User: The target is an LSM domain protein.
Target sequence: MTYDEVKRFLHKKIIVTDIDGNRIKGIFTNTVSEYDTSSGKEEIELDAGKVFYGIPLDEIKDIIEIK
Starting nanobody, numbered sequentially: EVQLLESGGGLVQAGDSLRLSCAASGRNPRSYTVGWFRQAPGKEREFVAAIVWRRGITYYADSVKGRFTISRDNAKNTVYLQMNSLKPEDTAIYYCAAADPDDLDYLIDPSEVDYWGQGTQVTVSS

In silico complex, binder last:
């Protein structure tokens, strides 16, 4: 996905579907520029409670908001 | 078929930084999720951080968020754990771990790990 596609979900509770079909539930807490990520790519931060994810935008297939 | 060798452990003061290295060798080490677990005296082995090597998806335990960063170097087949703002409660043996990347939730549970390193000691004094 692109930054413009994801930015509307910032601070929302979401489900991310990655390009392999894995579903990751959490709160979209931040975007991280490619200069600040270990992947060298723009990423989102996802707070899943016990763990935090850093997911490159090009690994994301879809995002849905949940209540 | 994968061998994991940790290095970079040691004794440091609270507030210091350390970088751990996990050199991976064997058959297709970059096809795994590679990460770190730690075990403090008298405690169970707990998840710290992991990276899905080929995809760059990272995940961190809540207790280390914002202080620890996991990364990879494809040329060296090495995964790093940069540990900043170390605390005495970070004192543990740190184990490199590798698991099948098909389920991102499974590297949180030590029973799902396919390959372990031998561990490196990190001691943080106050």

Model: All structures and outcomes here are computed predictions, and none comes from an experiment.

User: What does I57P+D102P do to the nanobody?

Model: It is predicted to destabilize the complex severely. Binder I57 in CDR2 rests against target I55 and E59, while binder D102 in CDR3 only grazes target N22. The variant has no reliable placement. Proline restricts the backbone and removes a hydrogen bond donor, so either change could distort its loop.

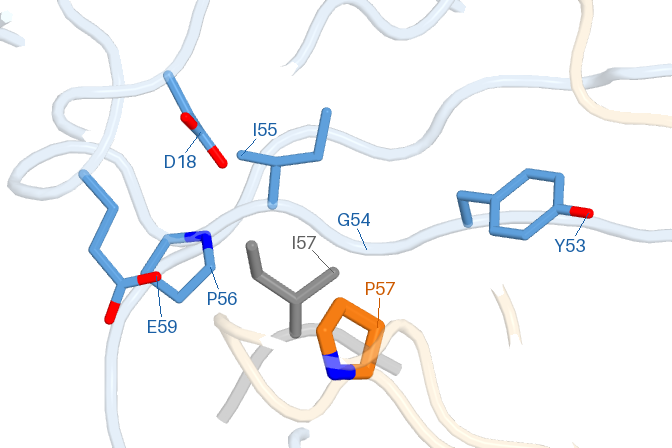
I57P is shown near target I55 and E59, with the old side chain gray, the new one orange and target residues blue. Here and below, any dashes link polar atoms that lie close in one sampled model; the text follows the consensus of the predictions, so the two can differ.

User: And N28D+I108G?

Model: This is a large predicted loss, with no dependable binding pose. Binder N28 in CDR1 has no consistent target contact, but I108 in CDR3 meets target V51. Glycine gives up that hydrophobic contact, a plausible cause, though the changes are not separated.

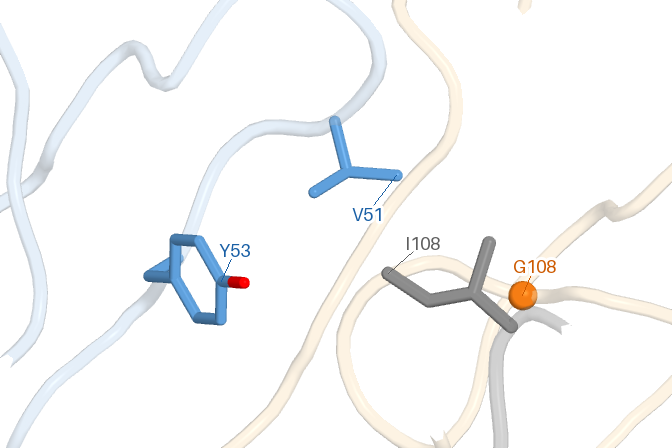
I108G is shown near target V51 and Y53.

User: How does T58I+D105S fare?

Model: It is predicted to be strongly deleterious, and its placement is uncertain. In the template, binder T58 forms a backbone hydrogen bond with target G54, and binder D105 hydrogen bonds to target Y53. Isoleucine removes a hydroxyl and serine removes a charge and some reach; either might matter.

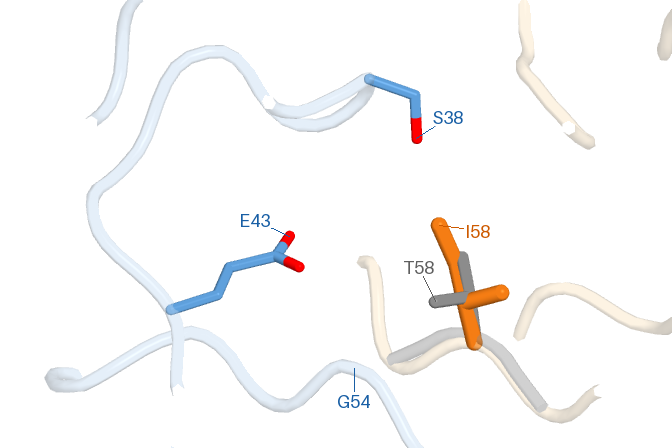
T58I, laid onto the earlier design's pose, is shown near target S38, E43 and G54.

User: What about R55K+I108L?

Model: The pair is predicted to boost binding and becomes the template. Like arginine, binder K55 in CDR2 forms salt bridges with the acidic target residues D18, D20 and E59, though it no longer packs against D18. Binder L108 keeps the contact with target V51. Binder I57 loses touch with target E59, and binder D62 loses its backbone bond to target K50, so the contacts do not explain the gain.

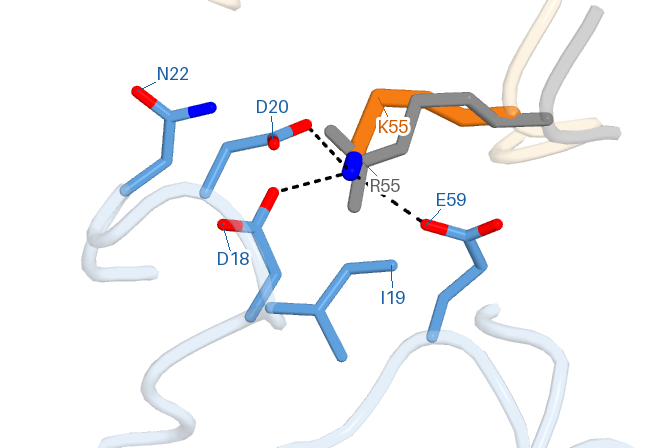
R55K is shown near target D18, D20 and E59.

User: What happens with T58H?

Model: It is predicted to stabilize the complex and is carried forward. Binder H58 keeps the backbone pairing with target G54, adds a side-chain hydrogen bond to that residue's backbone, and lies against it. Glycine leaves its backbone exposed, which probably suits a flat, polar ring. Binder I57 also regains target E59.

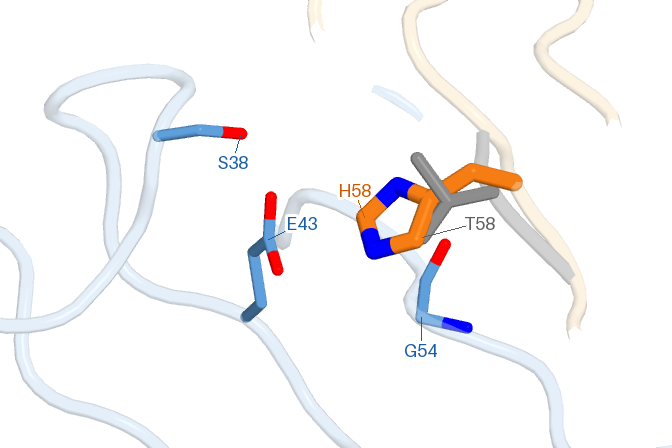
T58H is shown near target S38, E43 and G54.

User: What does I57Y do?

Model: It is predicted to diminish binding sharply. Binder I57 nestles against target D18, I55 and E59, whereas the tyrosine variant finds no convincing pose. The site seems to fit isoleucine's branched shape, and a long aromatic side chain may crowd it.

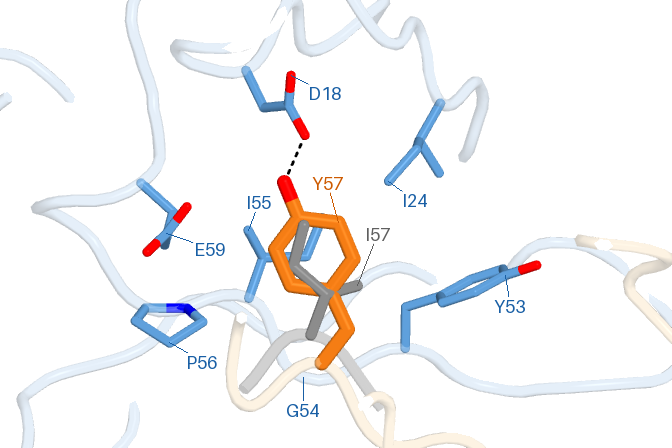
I57Y is shown near target D18, I55 and E59.

User: And Y106K+L108I?

Model: This is a predicted gain, and the variant becomes the template. Binder position 106 in CDR3 has no lasting target contact with either side chain. Position 108 returns to isoleucine, still against target V51, and binder I57 now also reaches target Y53. Lysine's charge might suit this acidic target from a distance, but neither change can be credited alone.

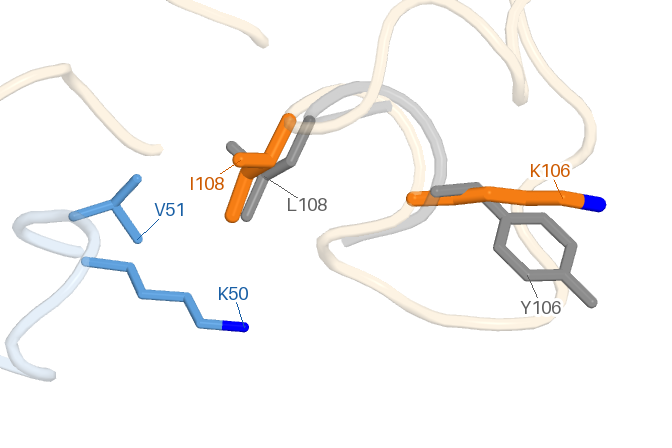
L108I+Y106K is shown with target K50 and V51.

User: What if K55R restores the arginine?

Model: That is predicted to be deleterious, so K55 stays. Binder R55 keeps the salt bridges to target D18, D20 and E59 and adds packing against D20. This single change shows that lysine is favored here, although the contacts do not reveal why. Its compact charged tip may fit the acidic cluster better.

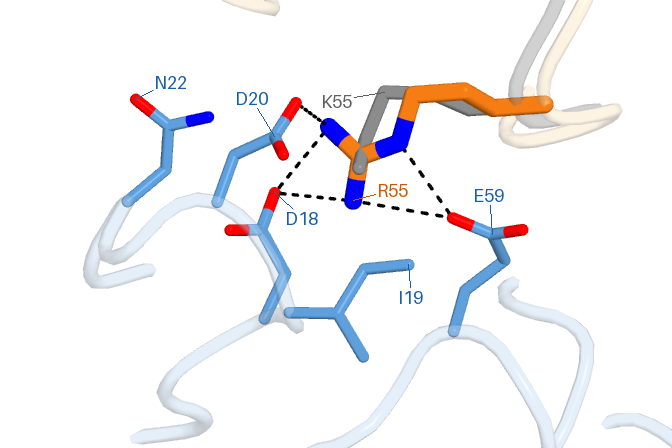
K55R is shown near target D18, D20 and E59.

User: How about G56I+Y59I?

Model: The predicted loss is large, and the variant cannot be placed reliably. In the template's CDR2, G56 skims target G54 and P56, while Y59 lies against target V51 and Y53. Isoleucine could strain the loop at the glycine or cover less surface than the tyrosine ring.

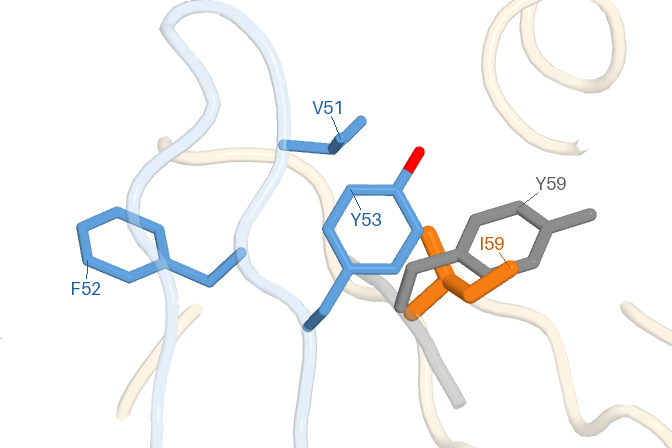
Y59I is shown near target V51, F52 and Y53.

User: What does Y59K do alone?

Model: It is predicted to destabilize the complex greatly. Binder K59 still touches target Y53 but loses target V51, and binder I57 loses Y53. Hydrogen bonds from binder D62 to target K50 and binder D105 to target Y53 return without compensating. A slender, charged side chain is probably a poor cover for this hydrophobic patch.

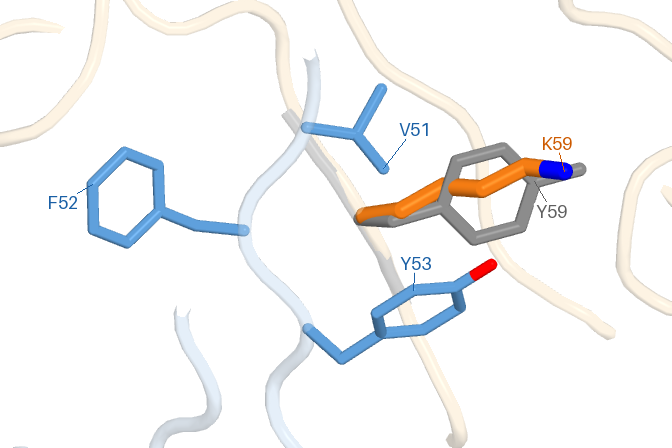
Y59K is shown near target V51, F52 and Y53.

User: And K55R+H58T?

Model: Together they are predicted to diminish binding. Binder R55 holds the same salt bridges, but T58 keeps only the backbone pairing with target G54, losing histidine's extra bond and packing. Binder D105 gains a hydrogen bond to target Y53 as binder I57 loses contact with it. The result agrees with the single changes favoring lysine and histidine.

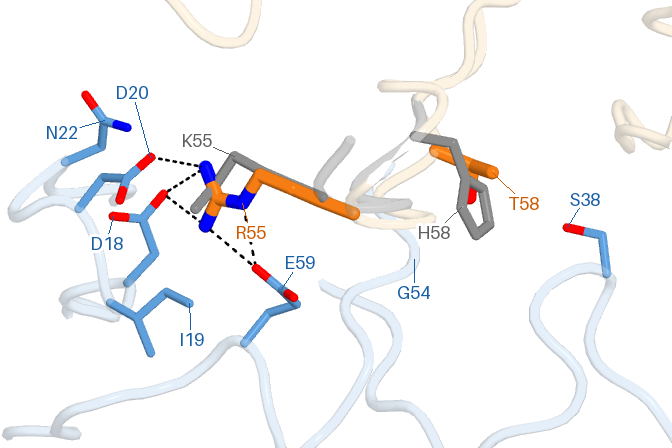
K55R+H58T is shown near target D18, D20, G54 and E59.

User: What is the effect of D102S?

Model: It is predicted to be neutral, and the template keeps D102. Aspartate and serine both merely brush target N22, so the charge at this peripheral binder position appears dispensable.

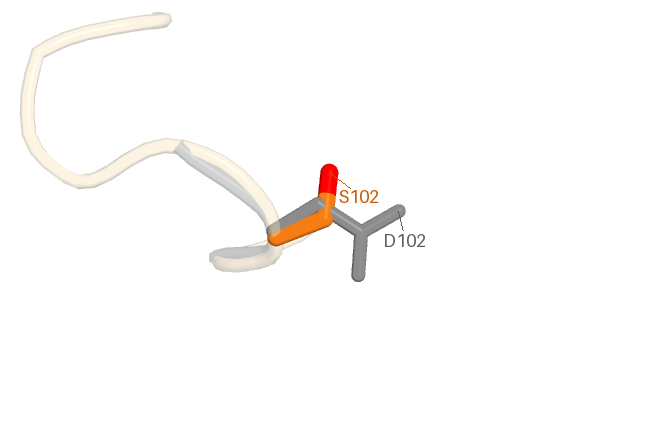
D102S is shown, with no target residue close enough to be drawn.

User: What about G56D+D105M?

Model: The combination is predicted to be highly deleterious. Binder D56 meets target S39, and M105 settles against target V51 and Y53, where aspartate only grazed Y53. However, binder I108 loses V51, and binder H58 trades its side-chain bond to target G54 for one to target E43. The new contacts may displace better ones.

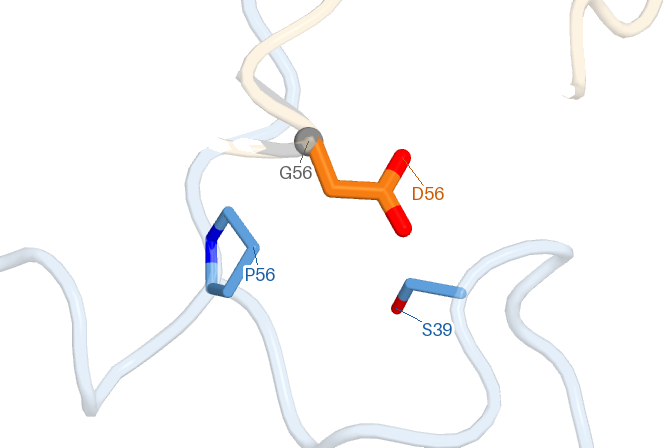
G56D is shown near target S39 and P56.

User: How does H58Y+D105Y compare?

Model: It brings a large predicted loss. Binder Y58 keeps the backbone pairing and packing at target G54, but its side chain bonds to target E43 instead. Binder Y105 bonds to target D18 and lies against target N22 and I24. Meanwhile binder L104 loses I24 and binder I57 loses target Y53, suggesting that the bulkier rings disturb their neighbors.

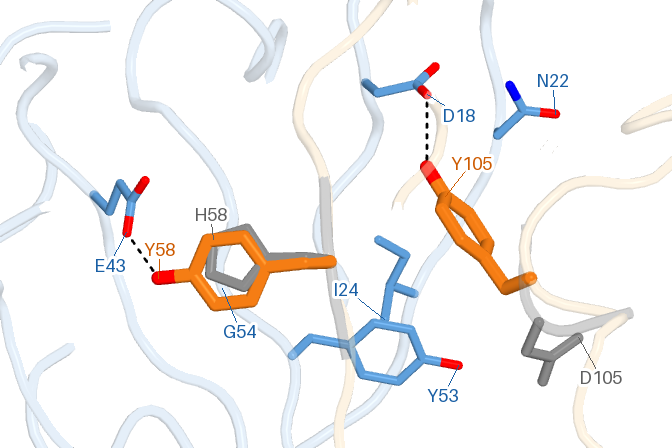
H58Y+D105Y is shown near target D18, N22, I24, E43 and G54.

User: And G56P+Y59N?

Model: This variant is predicted to destabilize the complex markedly. Binder P56 touches target S39, while N59 retains target Y53 but not V51. CDR2 also loses the K55 salt bridge to target E59, the I57 contact with target Y53 and the H58 side-chain bond to target G54. New contacts, including binder L104 with target Y53, do not offset this. Either change could be unseating the loop.

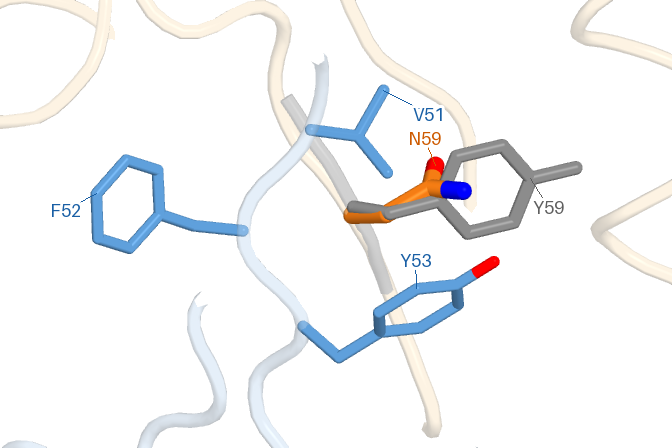
Y59N is shown near target V51, F52 and Y53.

User: What does Y59S+L104Q do?

Model: It is predicted to diminish binding substantially. Binder S59 touches target Y53 but misses V51, and binder I57 again loses Y53. In CDR3, Q104 exchanges leucine's packing against target N22 and I24 for a hydrogen bond to target D18. Both changes shed nonpolar contact, which may account for the loss.

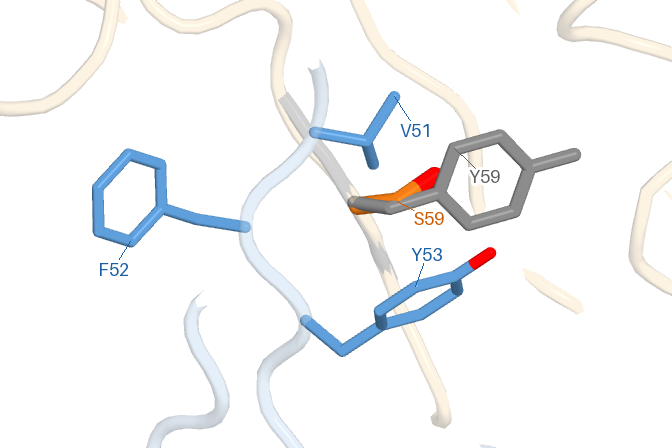
Y59S is shown near target V51, F52 and Y53.

User: Which design comes out best overall?

Model: The template carrying R55K+T58H+Y106K, with position 108 back at isoleucine. It is predicted to bind far better than the starting nanobody, with a confidently modelled interface.

Final sequence: EVQLLESGGGLVQAGDSLRLSCAASGRNPRSYTVGWFRQAPGKEREFVAAIVWRKGIHYYADSVKGRFTISRDNAKNTVYLQMNSLKPEDTAIYYCAAADPDDLDKLIDPSEVDYWGQGTQVTVSS

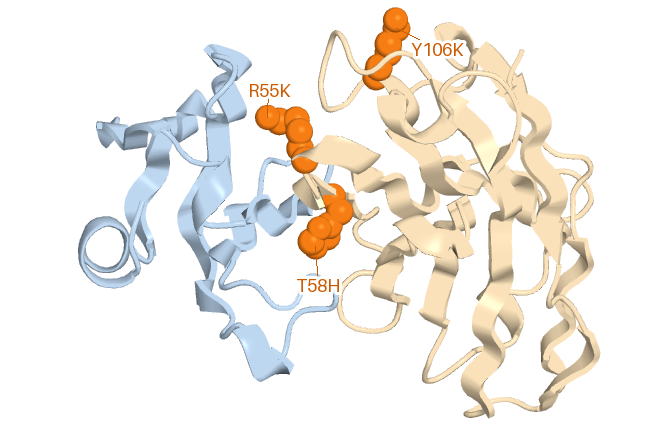
The final complex shows the target in pale blue, the binder in pale orange and the side chains that differ from the start as orange spheres.

User: What does this target want from a binder?

Model: The predictions favor an interface centered on CDR2. Binder position 55 wants a positive charge, preferably lysine, facing target D18, D20 and E59. Position 57 suits isoleucine against target Y53, I55 and E59. Position 58 favors histidine bonding to target G54, and position 59 a tyrosine spanning target V51 and Y53.

In the modelled framework, binder Y60 extends the backbone pairing to target F52, binder K65 forms a salt bridge with target E45, and binder F47 meets target V51. CDR3 adds hydrophobic contacts, from L104 to target N22 and I24 and from I108 to target V51. Binder position 102 tolerates serine, and K106 is retained without a steady contact.

The predictions argue against tyrosine at binder position 57 and lysine at 59. They also disfavor prolines in these loops, replacing binder G56 or D105, smaller residues at 59, and stripping hydrophobic side chains from 104 or 108, though that evidence comes only from paired changes.